Scientist: The target is a transposase IS200-like domain-containing protein from Clostridia, with this sequence: MSTPKVPWFPGASCHITARGNHRNDIFKDGEDFQYYLTLIEEALKYFEYDEYEIICYCLMDNHVHILVKTKDKAPGQFIGRVNAMYAKYFNKKYNYIGHLFQDRYHPEFIKSDEQMLEASRYIHLNPIRANMVERPEEYQWSSYGMYIGKKKEKLITTKEVLSYFQKINKRELYKNFVESAIRNKASL

The starting minibinder is: ELTVESFLRSPFNREVFRRDPRLADYRAIAFKYNPATDKYLFILFNPRIFQVRLVTLPADLRQ

Co-folded model of the target and the binder:
Amino acid sequence: MSTPKVPWFPGASCHITARGNHRNDIFKDGEDFQYYLTLIEEALKYFEYDEYEIICYCLMDNHVHILVKTKDKAPGQFIGRVNAMYAKYFNKKYNYIGHLFQDRYHPEFIKSDEQMLEASRYIHLNPIRANMVERPEEYQWSSYGMYIGKKKEKLITTKEVLSYFQKINKRELYKNFVESAIRNKASL
Amino acid sequence: ELTVESFLRSPFNREVFRRDPRLADYRAIAFKYNPATDKYLFILFNPRIFQVRLVTLPADLRQ
Repeated sequence: MSTPKVPWFPGASCHITARGNHRNDIFKDGEDFQYYLTLIEEALKYFEYDEYEIICYCLMDNHVHILVKTKDKAPGQFIGRVNAMYAKYFNKKYNYIGHLFQDRYHPEFIKSDEQMLEASRYIHLNPIRANMVERPEEYQWSSYGMYIGKKKEKLITTKEVLSYFQKINKRELYKNFVESAIRNKASL
Repeated sequence: ELTVESFLRSPFNREVFRRDPRLADYRAIAFKYNPATDKYLFILFNPRIFQVRLVTLPADLRQ
């Protein structure tokens, strides 16, 4: 199985998807989710908080979505580190034999302001599409609560996405942008 | 200066209406200028029906 070749350039933002083999769950309990987030933080620190910014994320039972902004290093160095270390943890904890993730990561490079906004909305609405929650802020393992001010900003930087919205009400306006897609099936 | 309030009187709102008159009741809640393309992205919102539309317009409509 192969990943489509997509040219990266310095400064590009990328929507990364990584999925478990055979549609198997890659997270089985809260400890697993939390450890993946810890590995994200450790990878950001390994690159001295200078090469990667996490824009938003959603960790689903059998796949992850991460929107990352790069500087001088391609996104594969970041996500490859995180996923390799997580696979070691998973294999040890569950006595799993084989490759945990279906492929290398799948990147989709962000080419426009519209695509940036739509990717953030898509990622934050994943738990709704999966029928796991009734409201997006109810899902513990996504960045959405930080965008709407229900959680302290940690691990991520909301500034790039929120800068599109009028400063005074930016979090409420972002909430309206995202949650209108729940009522409007055009967002899928 | 382009703002949420001034959008309604702007040439951008006129062009939005020309393309789709059903958007007459929408308000801009966000916009950003892209200098590489010389275009604005607008996020338009209708609070009555809780609907959002994204529209990209040439910046030269301001002239």

Colleague: All structures and binding effects here are computed predictions, and none is an experimental measurement.

Scientist: The first trial makes I43W and F50L in the binder. I43, on strand 2, rests against target L117, F165 and F177, while F50, on strand 3, lies along target N176, E179, S180 and R183. What happens?

Colleague: Predicted binding is weaker, so the starting design remains the template, the best design so far. The variant has no reliable placement on the target. Tryptophan may crowd the hydrophobic patch, or leucine may cover too little of the target helix, but the two effects cannot be separated.

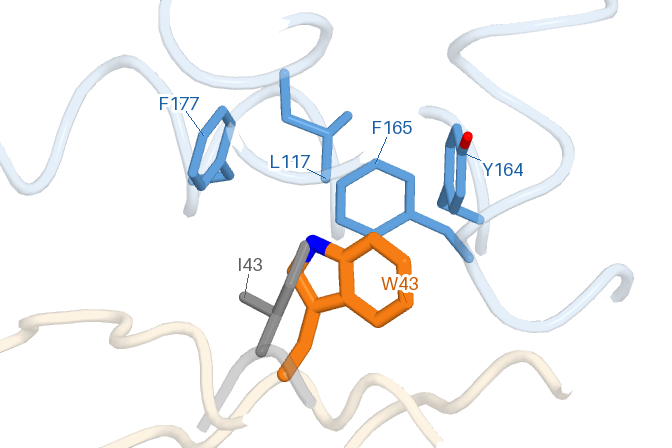
Binder substitution I43W is shown with the old side chain in gray, the new one in orange, and target L117, Y164, F165 and F177 in blue. In every panel, a dashed line is a polar contact in that particular model; only those that persist from model to model count as bonds in the text.

Scientist: What about L54A? That strand 3 leucine contacts target E114, E118 and F177.

Colleague: It is predicted to be harmful, and the binding arrangement becomes uncertain. Alanine probably cannot reach the aromatic ring and the glutamates' carbon chains that leucine covers. The template keeps L54.

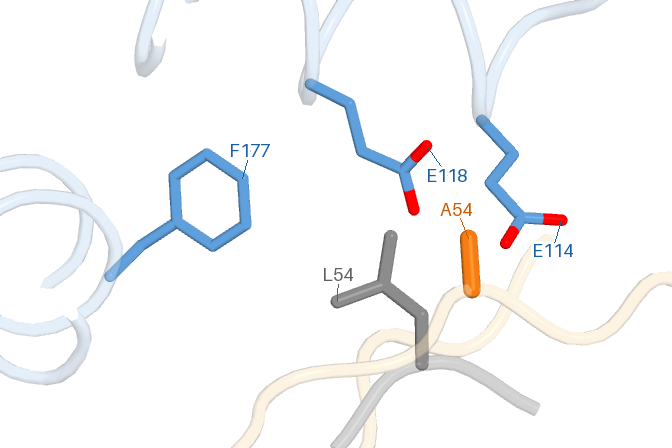
Binder substitution L54A is shown with target E114, E118 and F177.

Scientist: The next trial pairs V4L with V52K. Binder V4, in a loop, grazes target Q166, and V52, on strand 3, sits against target F177 and S180.

Colleague: The pair comes out behind in the prediction and is dropped. There is no dependable structure to read contacts from. A long, charged lysine may fit poorly there, especially near the target's positive R121, though V4L could also contribute.

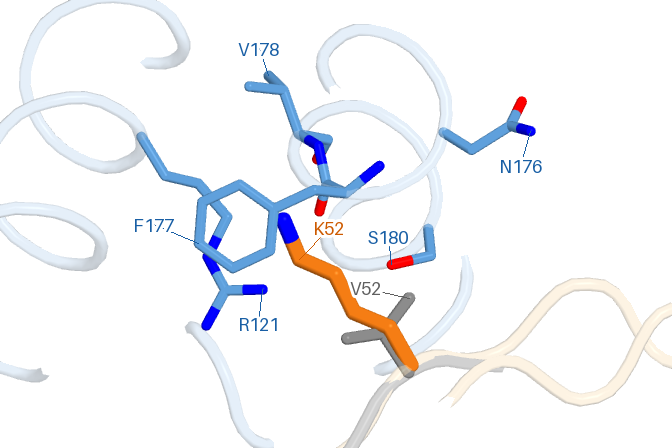
Binder substitution V52K is laid onto the template's pose, near target R121, F177 and S180.

Scientist: How does L41W fare? On strand 2, the leucine touches target D113 and E114.

Colleague: Predicted binding is about the same, so L41 stays. Tryptophan keeps those contacts, hydrogen-bonds to target D113 and reaches target L117 and Y164, while binder I29 gains contact with target F165. The position seems to have room for a large ring, but the added contacts bring no clear benefit.

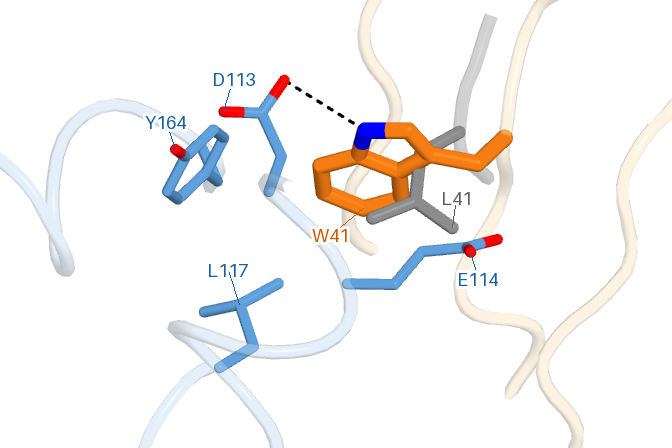
Binder substitution L41W is shown with target D113, E114, L117 and Y164.

Scientist: And A30I with V52Y? Binder A30, on strand 1, meets target Y164 and F165, and V52 meets target F177 and S180.

Colleague: The calculation disfavors them, leaving the template unchanged. It settles on no clear bound arrangement. Both substitutions add bulk where the strands approach the target, so crowding at either site is plausible.

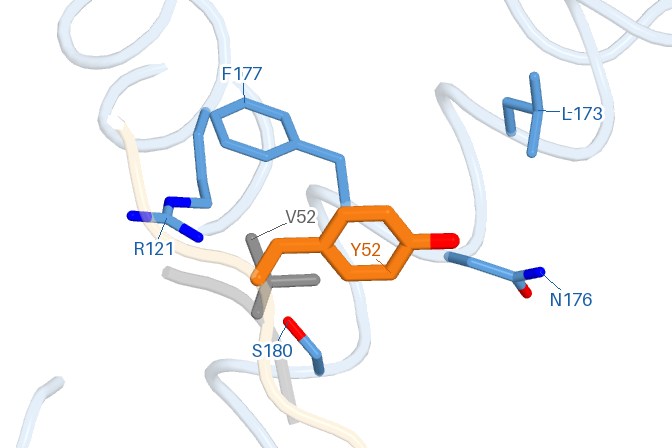
Binder substitution V52Y is shown with target R121, L173, N176, F177 and S180.

Scientist: Another trial combines I43W with L54K. The isoleucine contacts target L117, F165 and F177, and the leucine contacts target E114, E118 and F177.

Colleague: This is computed to be unfavorable and is not kept. The new contacts cannot be assigned with confidence. Lysine could in principle pair with the glutamates, but both substitutions replace aliphatic side chains around target F177 and may disrupt that packing. Neither can be blamed alone.

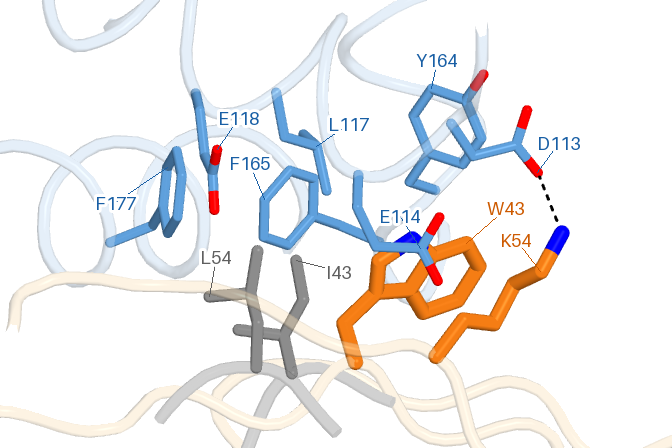
Binder substitutions I43W and L54K are shown with target residues including E114, L117, E118, F165 and F177.

Scientist: What does V52S do, replacing the valine against target F177 and S180?

Colleague: Predicted binding is much stronger, and this becomes the template. Serine hydrogen-bonds to target R121 and S180. Elsewhere, binder I29 gains packing with target F165 and a backbone-to-backbone hydrogen bond with target Q166, and binder K32 meets target D113. The site appears to suit a small polar group, whose hydroxyl can engage partners that valine cannot. Lysine and tyrosine, each tried in a pair, also have polar ends but may be too long.

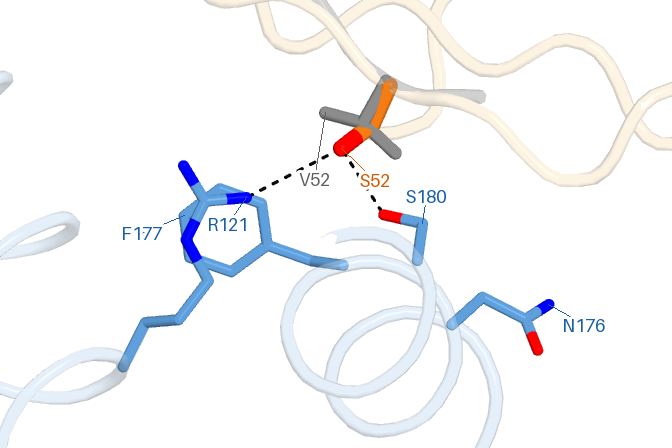
Binder substitution V52S is shown with target R121, N176, F177 and S180.

Scientist: Next is A30G, which removes the methyl group resting on target Y164 and F165.

Colleague: It comes out ahead in the prediction and joins S52 in the template. Glycine only brushes target Y164, F165 and Q166, but binder I43 now also reaches target Y164. Losing the methyl may let the strand settle more comfortably, with the flanking binder residues 29 and 31 bonded to the target's backbone.

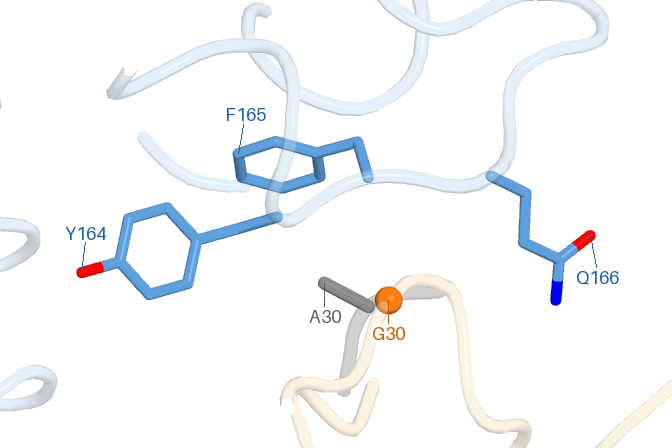
Binder substitution A30G is shown with target Y164, F165 and Q166.

Scientist: What about Q51D on strand 3? In this template, the glutamine makes only glancing contact with target S180.

Colleague: The prediction hardly moves, and Q51 stays. Aspartate lightly touches target S180 and K185. Its charge could complement that lysine, but the contact is probably too marginal to matter.

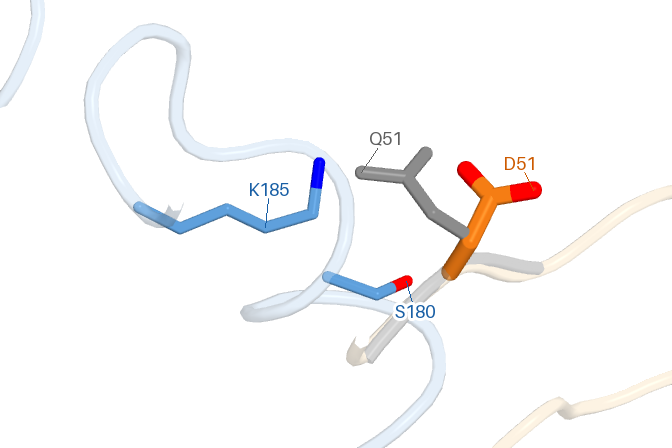
Binder substitution Q51D is shown with target S180 and K185.

Scientist: Now take F31I with F50N. Binder F31, on strand 1, shares a backbone hydrogen bond with target Y164, and F50 covers target N176, E179 and S180.

Colleague: Together they are predicted to be harmless, without displacing the template. Isoleucine preserves the backbone bond, which needs no particular side chain. Asparagine keeps only the contact with target S180, which binder F45 now also touches. The ring at binder position 50 may be dispensable, although the substitutions could be offsetting each other.

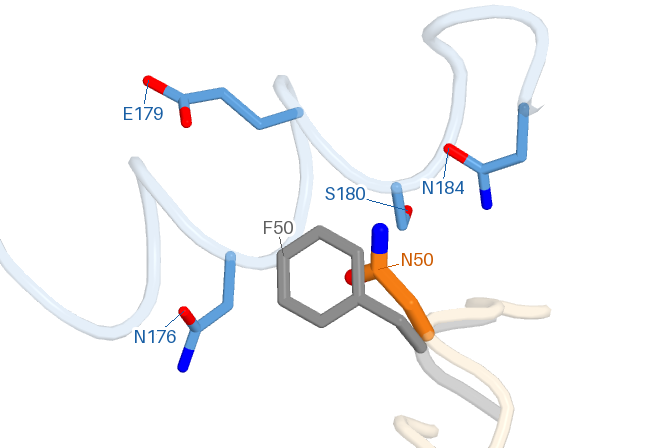
Binder substitution F50N is shown with target N176, E179, S180 and N184.

Scientist: How about G30E, where glycine just skims target Y164, F165 and Q166?

Colleague: Predicted binding is far weaker, so G30 stays. No trustworthy placement emerges. Glutamate probably forces bulk and a poorly solvated charge into a spot where the two backbones run close together.

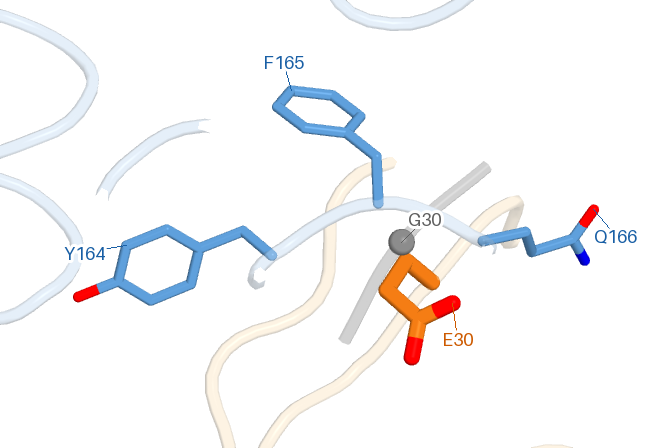
Binder substitution G30E is shown with target Y164, F165 and Q166.

Scientist: And A28S? That strand 1 alanine hydrogen-bonds through its backbone to target Q166.

Colleague: It is computed to be neutral, and the template keeps A28. Serine makes the same backbone bond, and its hydroxyl apparently adds nothing useful.

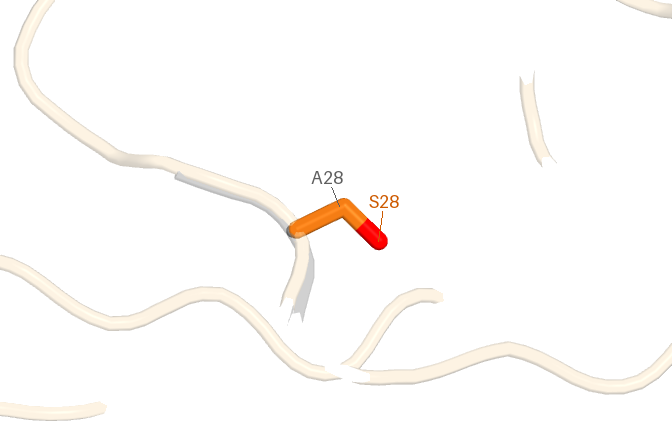
Binder substitution A28S is shown, with no target residue close enough to be drawn.

Scientist: The next trial has E1D and N34L. Binder E1, in a loop, has no lasting contact with the target, and N34, on strand 1, grazes target D113.

Colleague: They come out level in the prediction and are not carried forward. Aspartate likewise finds no steady partner, while leucine rests more fully on target D113. A hydrophobic side chain probably gains little from covering a charged one.

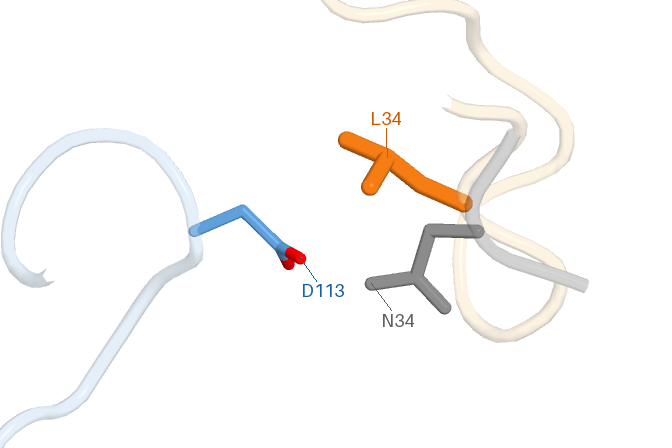
Binder substitution N34L is shown with target D113.

Scientist: What happens with G30Y? The glycine has those same light contacts with target Y164, F165 and Q166.

Colleague: The calculation strongly disfavors it, and the template is unchanged. The bound arrangement is unresolved. Although the target's aromatic residues might seem good partners for tyrosine, there is probably no room for it. A size limit would account for tyrosine, glutamate and the preference for glycine over alanine, and it fits the paired trial with isoleucine.

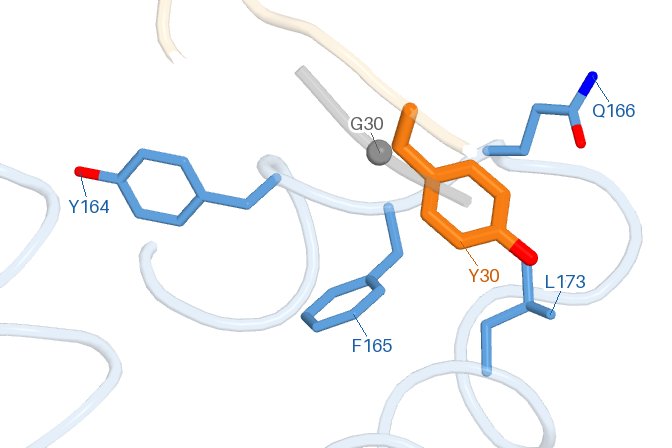
Binder substitution G30Y is shown with target Y164, F165, Q166 and L173.

Scientist: What about F17I with F31I? Binder F17, in helix 1, has no persistent target contact, and F31 has its backbone bond to target Y164.

Colleague: The pair comes out far ahead in the prediction and enters the template. I17 still makes no steady target contact, and I31 keeps the backbone bond. Target Q166 loses its hydrogen bond to binder A28, but gains one with binder E5 and packs against binder V4. The substituted residues' own contacts do not explain the gain. Repacking within the binder may reposition its N-terminal loop. F31I was neutral alongside F50N, but F17I is never tested alone, so the credit belongs to the pair.

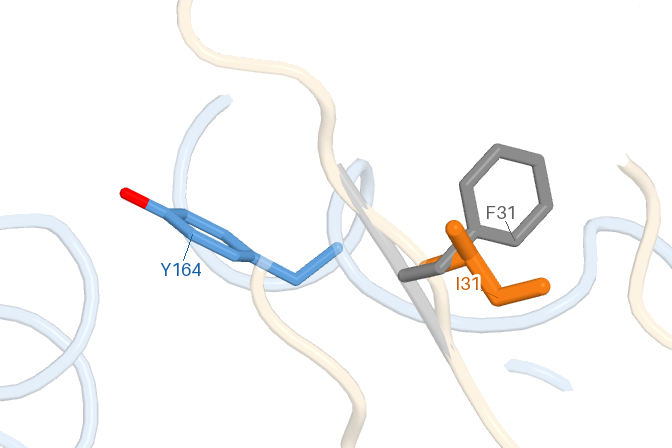
Binder substitution F31I is shown with target Y164.

Scientist: Which design is best overall?

Colleague: The one carrying F17I, A30G, F31I and V52S. Its predicted binding is much stronger than the starting design's, and its interface is modelled with confidence. Its sequence is: ELTVESFLRSPFNREVIRRDPRLADYRAIGIKYNPATDKYLFILFNPRIFQSRLVTLPADLRQ

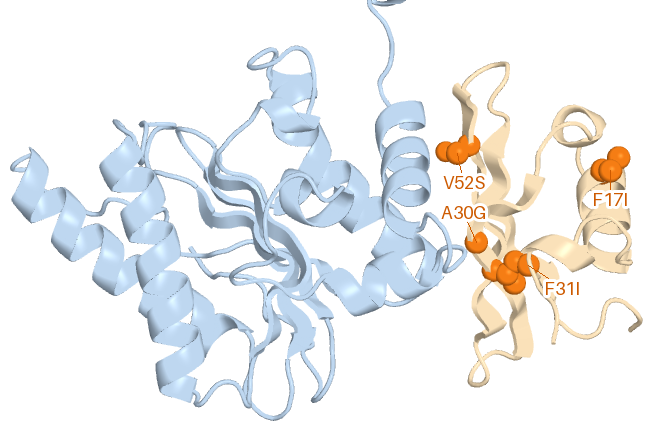
The whole final complex is shown with the target in pale blue, the binder in pale orange, and side chains that differ from the start as orange spheres.

Scientist: So what does this target want from a binder?

Colleague: The predictions favor a strand lying close along target Y164, F165 and Q166, held by backbone hydrogen bonds from binder positions 29 and 31, with glycine between them. Isoleucines at binder positions 17 and 31 are favored together, and in that design binder V4 and E5 also engage target Q166.

Hydrophobic side chains appear to carry the middle of the interface. Binder I29 covers target F165 and L173, binder I43 meets target L117, Y164, F165 and F177, and binder L54 reaches target L117 and F177 and the neighboring glutamates. Beside this patch, the predictions favor a small polar serine at binder position 52, bonding to target R121 and S180. Binder positions 28, 34, 41, 50 and 51 seem to tolerate the substitutions tried, without clear gain.

The predictions argue most strongly against bulky or charged side chains at binder position 30, and also against trimming L54 to alanine. Tryptophan at 43, lysine at 54, and lysine or tyrosine at 52 look worth avoiding too, though that evidence comes only from paired substitutions.